# Reading a nanobody's interface with ClpS

The target is the ATP-dependent Clp protease adapter protein ClpS from Shinella: MSNGDTVLTPKTTVKPKLERPRLYKVILVNDDYTPREFVVLVLKAVFGMSEETSHRVMLTAHKMGTSVVVVCARDIAETKAKEATDLAKEAGFPLLFQTEPEE

The starting binder is a nanobody: QVQLVESGGGLVQAGGSLRLSCAASGFTSNRKIEAWYRQAPGKEREWVAAIIRNKSDARYADSVKGRFTISRDNAKNTVYLQMNSLKPEDTAVYYCNVSTSSSGGESSGYWGQGTQVTVSA

Predicted complex (target, then binder):
Amino acid sequence: MSNGDTVLTPKTTVKPKLERPRLYKVILVNDDYTPREFVVLVLKAVFGMSEETSHRVMLTAHKMGTSVVVVCARDIAETKAKEATDLAKEAGFPLLFQTEPEE
Amino acid sequence: QVQLVESGGGLVQAGGSLRLSCAASGFTSNRKIEAWYRQAPGKEREWVAAIIRNKSDARYADSVKGRFTISRDNAKNTVYLQMNSLKPEDTAVYYCNVSTSSSGGESSGYWGQGTQVTVSA
Repeated sequence: MSNGDTVLTPKTTVKPKLERPRLYKVILVNDDYTPREFVVLVLKAVFGMSEETSHRVMLTAHKMGTSVVVVCARDIAETKAKEATDLAKEAGFPLLFQTEPEE
Repeated sequence: QVQLVESGGGLVQAGGSLRLSCAASGFTSNRKIEAWYRQAPGKEREWVAAIIRNKSDARYADSVKGRFTISRDNAKNTVYLQMNSLKPEDTAVYYCNVSTSSSGGESSGYWGQGTQVTVSA
């Protein structure tokens, strides 16, 4: 029985992997209560979007229910999503930004 | 220790103008969005206008576009709301608000005590 002998288990090949950090999406979630102009303001304030891009992202969220705002490193995505959501909450709106892994 | 103090409210006839001021003091964190809200009797508080700190970018509710202008004087640490072509529907208590995103998601932000604006027909 091979398992009963001295078992020289081959090492699982462990090569150092050059792994790129997993990227995360920030997702704007549409709601029926937040004014469209306020959504644009938050996109510009937190994500540095241009006028054109911010309107496009806002309209996409309105039409499709969600819109991808940015794809970046996890820590940055989580920080900016929380920042944007907190700004909206402080202003009295239910506007939500979420994160999810890209893939 | 944070204070927001509104002033400049009053009674004015329709078609008139007022300028509201919101003087800020005691902030130790960056203020990101400075805004005006209003609340009429029996109604929910509504957003009126906002400006991004350090930018001239301002946004307005549809009901006030073209009539109201938000601005900021950094030297005086004061936010203004210039209200022109006033209508009776603009009658409300006006509040200034500062959002910093540093208060956590459970906070309602920083708010002043309000200033009354009354627009007679």

All structures and outcomes here are computed predictions, not laboratory measurements. Numbering runs sequentially along each chain and follows no antibody scheme.

The site is mostly helical. One side presents the target's Phe38, Leu41 and Ala45 among charged Glu37, Lys44 and Glu51, and meets the binder's CDR2 loop and framework Trp47. On the other, the target's Glu83, Leu87 and Glu90 face CDR3. CDR1 reaches both sides. Each variant is built on the best design so far and compared with it.

## CDR2 and the flanks of CDR3

In I52A/D57E/T100W, the outgoing Ile52 rests against the target's Leu41, Lys44 and Ala45, Asp57 forms a salt bridge with target Lys44, and Thr100 makes a backbone hydrogen bond to target Glu90. Predicted binding is much weaker. Glu57 keeps the bridge, but Ala52 reaches only Leu41, and Trp100 merely grazes target Leu87. Lost packing and lost bonds to Glu90 may both contribute.

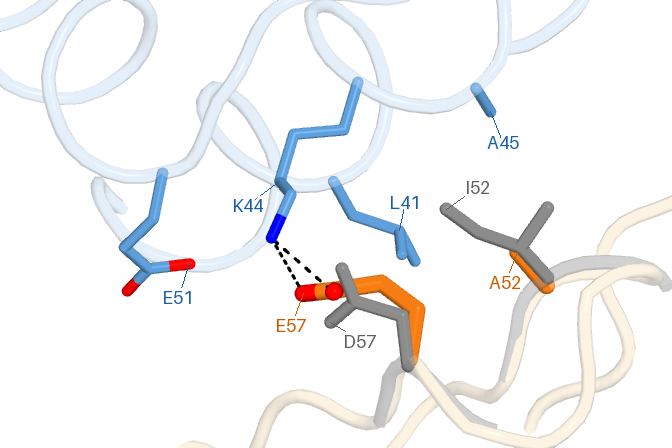
D57E and I52A near target Leu41, Lys44 and Ala45, with old side chains gray, new ones orange and target residues blue. Throughout, dashed lines are the polar contacts of just the one model drawn; only those that persist from model to model count as bonds in the text.

N97T replaces an asparagine that brushes the target's Glu90 and Ala91. Predicted affinity is about the same, and the starting design stays. Thr97 has no steady contact, and the binder shifts: its Ile33 gains target Leu87 while its Tyr37 loses a hydrogen bond to Ala91. Such trades may cancel out.

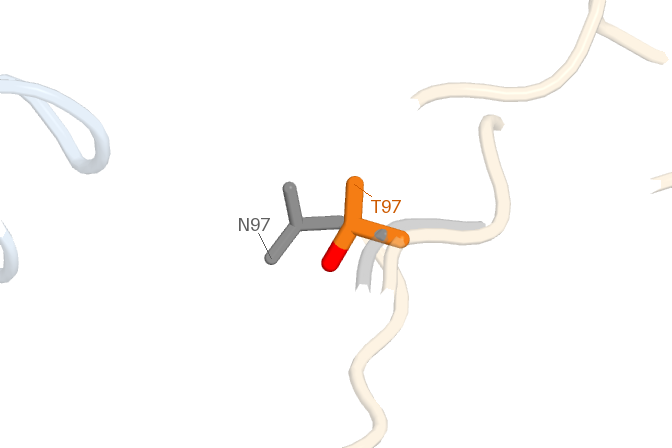
N97T, with no target residue near enough to draw.

D57Y/S108K changes the aspartate paired with target Lys44 and a serine at the edge of target Glu90. This variant is predicted to bind much more weakly. Tyr57 lies against Lys44 without a salt bridge, Lys108 finds no lasting partner, and the binder's Ser99 and Thr100 lose their contacts. Either the missing charge pair or the rearranged CDR3 could be responsible.

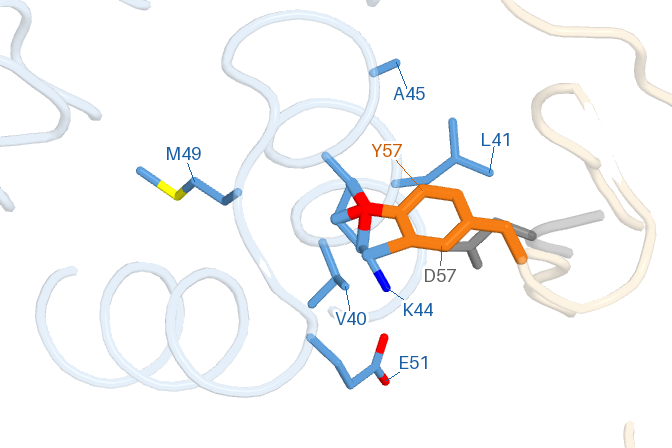
D57Y beside target Leu41, Lys44 and Glu51.

## Around the target's Leu87 and Glu90

S99A/S103G alters Ser99, which sits against the target's Leu87 and Glu90, and Ser103, which only skims Glu90. Predicted affinity increases, and both replacements are carried forward. Ala99 keeps the same partners, while Gly103 lightly meets target Lys82 and Asp86. Shedding a hydroxyl beside nonpolar Leu87 may help, as may a more flexible loop, but neither replacement is tested alone.

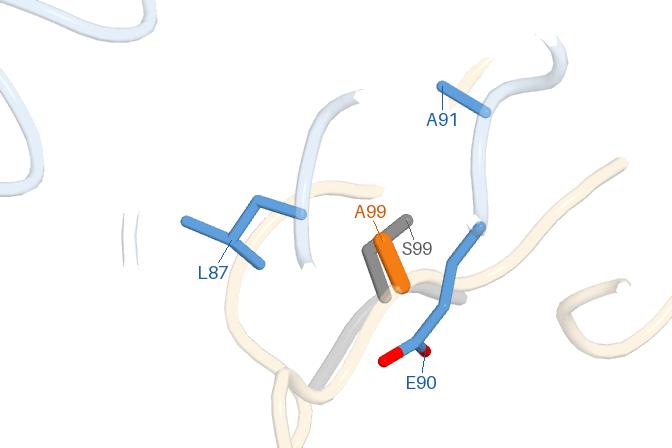
S99A with target Leu87, Glu90 and Ala91.

Next comes I33M/T100S. Ile33 now contacts the target's Phe38, Leu41 and Leu87, and Thr100 bonds to target Glu90 through both backbone and side chain. The pair is predicted to weaken binding. Met33 keeps those neighbours, but Ser100 retains only the backbone bond, and the binder's Lys32 and Ala99 lose Leu87. The original β-branched side chains may hold this region in better shape.

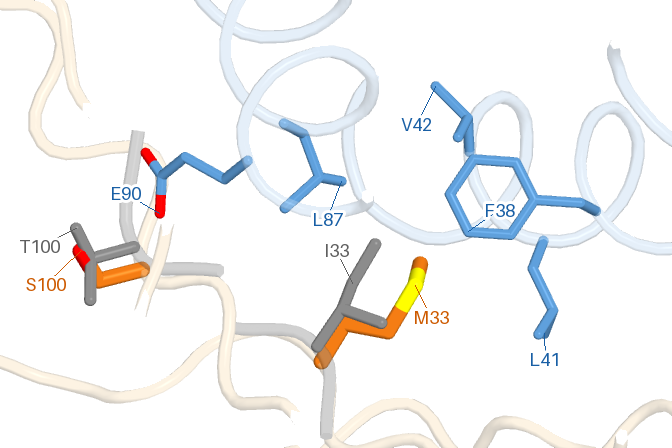
I33M and T100S among target Phe38, Leu41, Leu87 and Glu90.

A99T/G109N enlarges the alanine lying against target Leu87 and Glu90 and a glycine that just reaches Glu90. Predicted binding is weaker. Asn109 settles against Glu90, but Thr99 hardly meets Leu87, and the binder moves, losing Tyr37's bond to target Ala91. Space at position 99 may be tight.

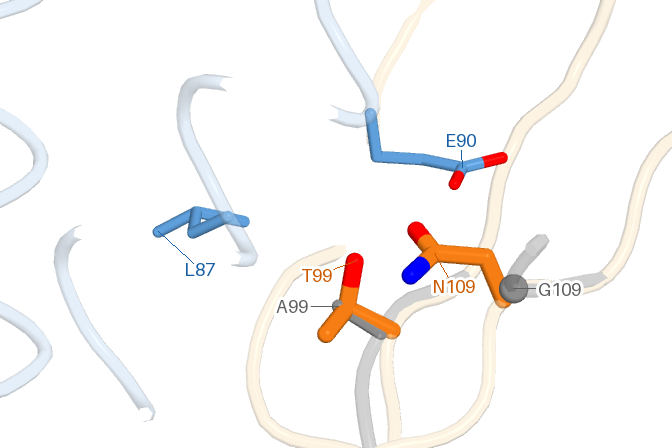
A99T and G109N near target Leu87 and Glu90.

S102G/S108L replaces two serines in faint contact with target Glu90. Predicted affinity decreases. Gly102 grazes target Glu83 and Leu108 leans on target Asp86, while the binder's Ala99 loses Glu90. A greasy side chain beside a carboxylate is probably poor compensation.

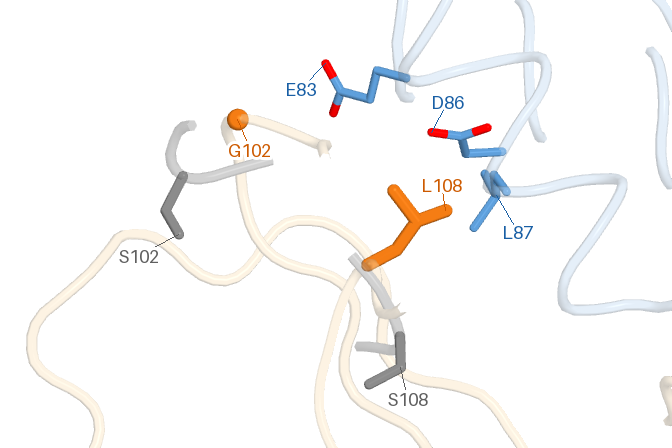
S108L and S102G with target Glu83, Asp86 and Leu87.

S101G removes the side chain of a serine that touches the target's Glu83 and Leu87 and makes a backbone hydrogen bond to its Glu90. The variant is predicted to bind more tightly and becomes the best design so far. Gly101 keeps only the backbone bond. Contacts alone do not explain the gain; glycine may let the backbone make that bond with less strain.

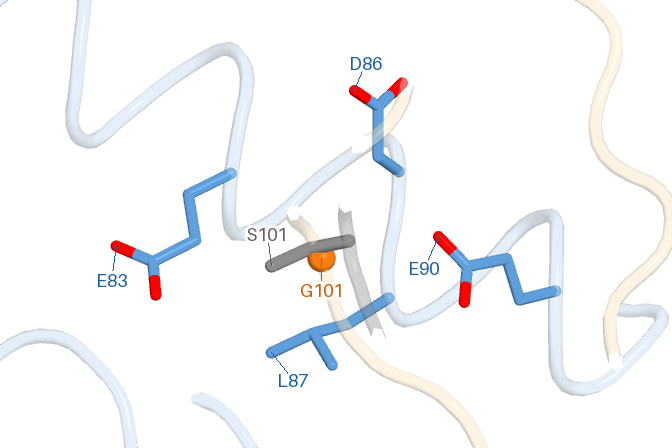
S101G beside target Glu83, Leu87 and Glu90.

S108Y puts a ring where serine brushes target Lys89 and Glu90. Predicted binding is essentially unchanged, so serine stays. Tyr108 lies along Lys89, a peripheral contact that seems to add little.

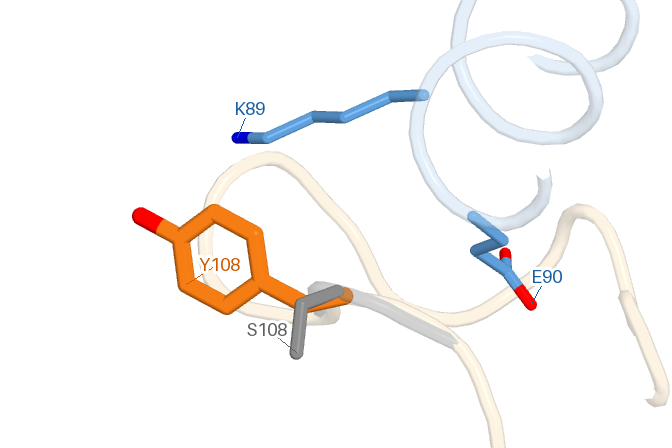
S108Y with target Lys89 and Glu90.

## CDR1 and the CDR3 loop

In K32R/E106D/S108G, the original Lys32 pairs with target Glu83 and rests on target Leu87, Glu106 has no steady partner, and Ser108 skims target Lys89 and Glu90. The combination is predicted to destabilize the complex greatly. The pose shifts, leaving Arg32 and Gly108 without stable contacts and Asp106 just reaching target Arg36. Losing the salt bridge is a plausible cause: arginine preserves lysine's charge but differs in shape.

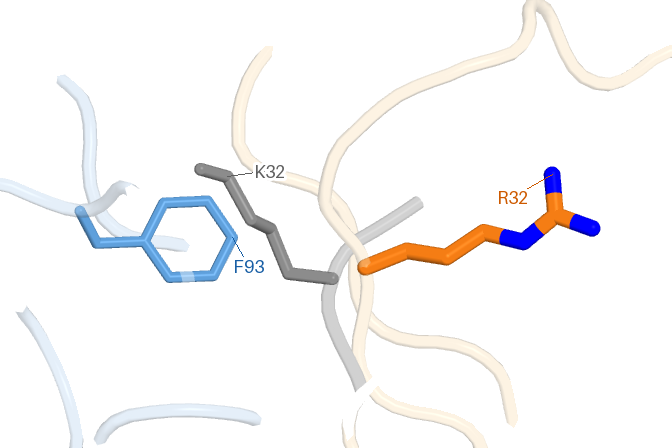
K32R with target Phe93.

S29G/R31I/S107G changes two CDR1 residues with no steady target contact and a serine that grazes target Lys89 and Glu90. Predicted binding is stronger, and all three replacements are kept. Their own contacts are unchanged, but the binder's Ser102, Gly103 and Gly104 gain backbone hydrogen bonds to Glu90, while its Ile33 loses target Phe38. The benefit appears indirect, perhaps from CDR3 closing around the carboxylate, and cannot be assigned to one replacement.

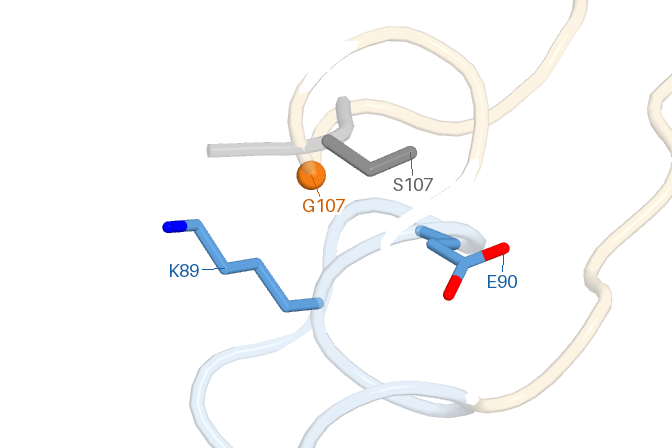
S107G near target Lys89 and Glu90.

## Around the target's Leu41

R59V replaces an arginine that lies across the target's Glu37, Val40 and Leu41, forms salt bridges with its Glu37 and Glu51, and sits near its like-charged Lys44. Predicted affinity holds roughly level, and arginine stays. Val59 still touches Glu37 and Leu41, and the binder's Ala50 gains target Phe38. That packing and relief from repulsion may offset the lost bridges.

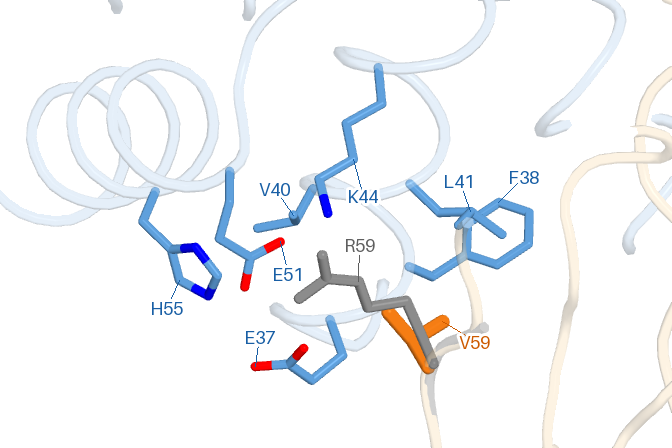
R59V among target Glu37, Leu41, Lys44 and Glu51.

I33L/D57E/S102F alters the isoleucine against target Leu41 and Leu87, the aspartate paired with target Lys44, and a serine with a backbone bond to target Glu90. Predicted affinity decreases sharply. Leu33 adds target Phe38 and Glu57 keeps the bridge, but Phe102 trades its bond for contact with target Glu83. That trade may be costly, although subtler misfits at 33 and 57 remain possible.

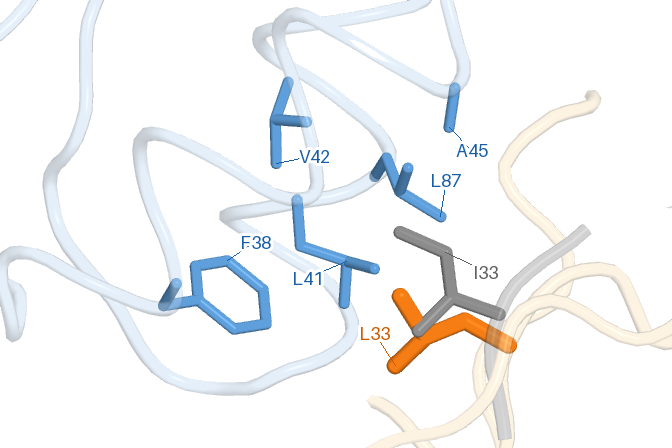
I33L with target Phe38, Leu41 and Leu87.

I33T/I52R replaces two isoleucines that together cover the target's Leu41, Lys44, Ala45 and Leu87. The variant is predicted to bind far more weakly. No reliable pose emerges, so new contacts cannot be read. Polar side chains probably suit this patch poorly, and Arg52 could repel Lys44.

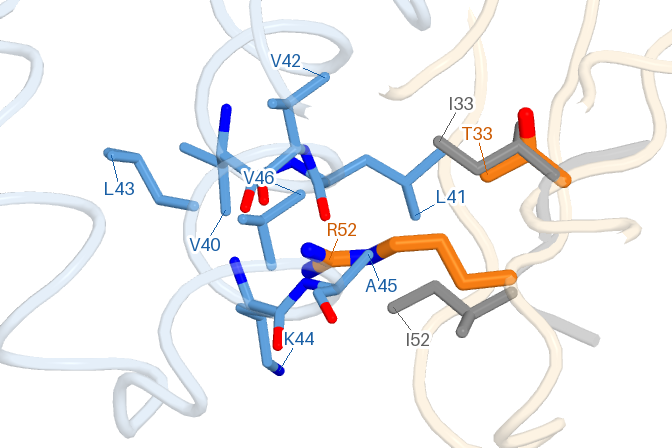
I33T and I52R overlaid near target Leu41, Lys44 and Ala45.

## Along the target's Glu83–Glu90 helix

A99I/G107F/G109A enlarges the alanine against target Leu87 and Glu90 and two glycines that brush Glu90, with Gly107 also skimming target Lys89. Predicted binding is much weaker. Ile99 meets Leu87, Phe107 meets target Glu83 and Leu87, and Ala109 meets Glu90. However, the binder shifts, separating its Ile33 from target Leu41 and its Tyr37 from target Phe93. The added bulk seems to displace established contacts.

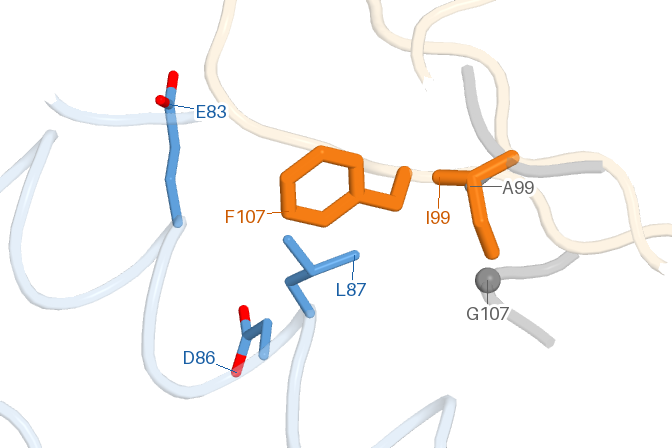
G107F and A99I near target Glu83, Asp86 and Leu87.

K32L/G103T/S108T changes the lysine paired with target Glu83, a glycine bonded to target Glu90, and a serine grazing target Lys89 and Glu90. It is predicted to weaken binding severely. The binder cannot be placed with confidence. Leucine cannot form the salt bridge, and threonine may distort the loop.

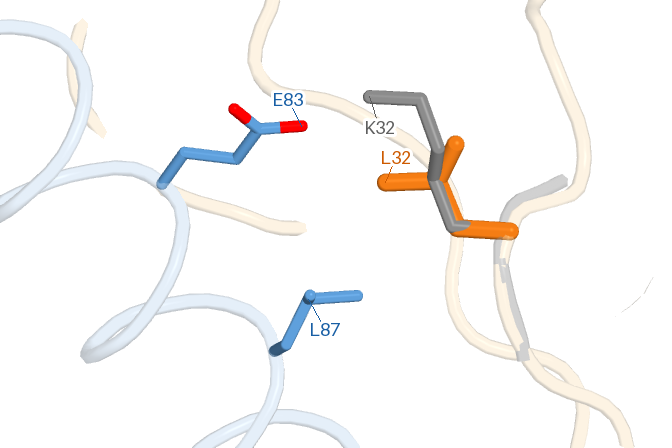
K32L overlaid beside target Glu83 and Leu87.

## The whole interface

The best design overall carries S29G/R31I/S99A/S101G/S103G/S107G and is predicted to bind far more tightly than the start, in a confidently modelled pose: QVQLVESGGGLVQAGGSLRLSCAASGFTGNIKIEAWYRQAPGKEREWVAAIIRNKSDARYADSVKGRFTISRDNAKNTVYLQMNSLKPEDTAVYYCNVATGSGGGEGSGYWGQGTQVTVSA

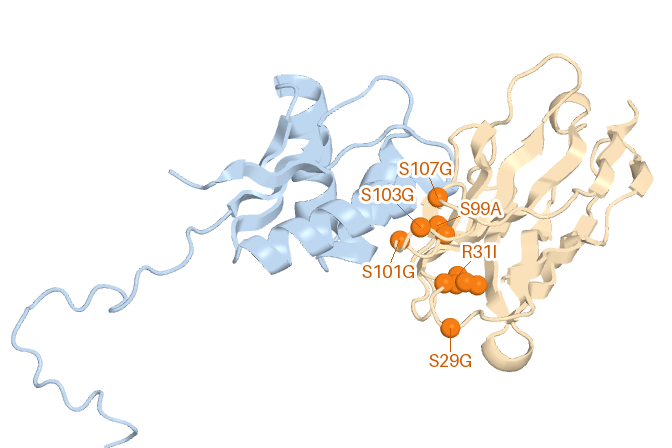
The final complex, with the target pale blue, the binder pale orange and side chains that differ from the start as orange spheres.

The predictions favor nonpolar cover for the target's Leu41, Ala45 and Leu87, supplied by the binder's Ile33, Ile52 and small Ala99. Flanking salt bridges join binder Lys32 to target Glu83 and binder Asp57 to target Lys44, whereas binder position 59 accepts arginine or valine. The framework aromatics Tyr37 and Trp47, never varied, meet the target around Phe93.

They also favor a glycine-rich CDR3 whose backbone, from Thr100 to Gly104, hydrogen-bonds to target Glu90. They disfavor bulk at binder positions 99, 100, 102 and 103, polar residues at 33 and 52, and loss of the charge pairs at 32 and 57, though these lessons all come from combined replacements. On this helix, room for the binder's backbone appears to matter more than additional side-chain contact.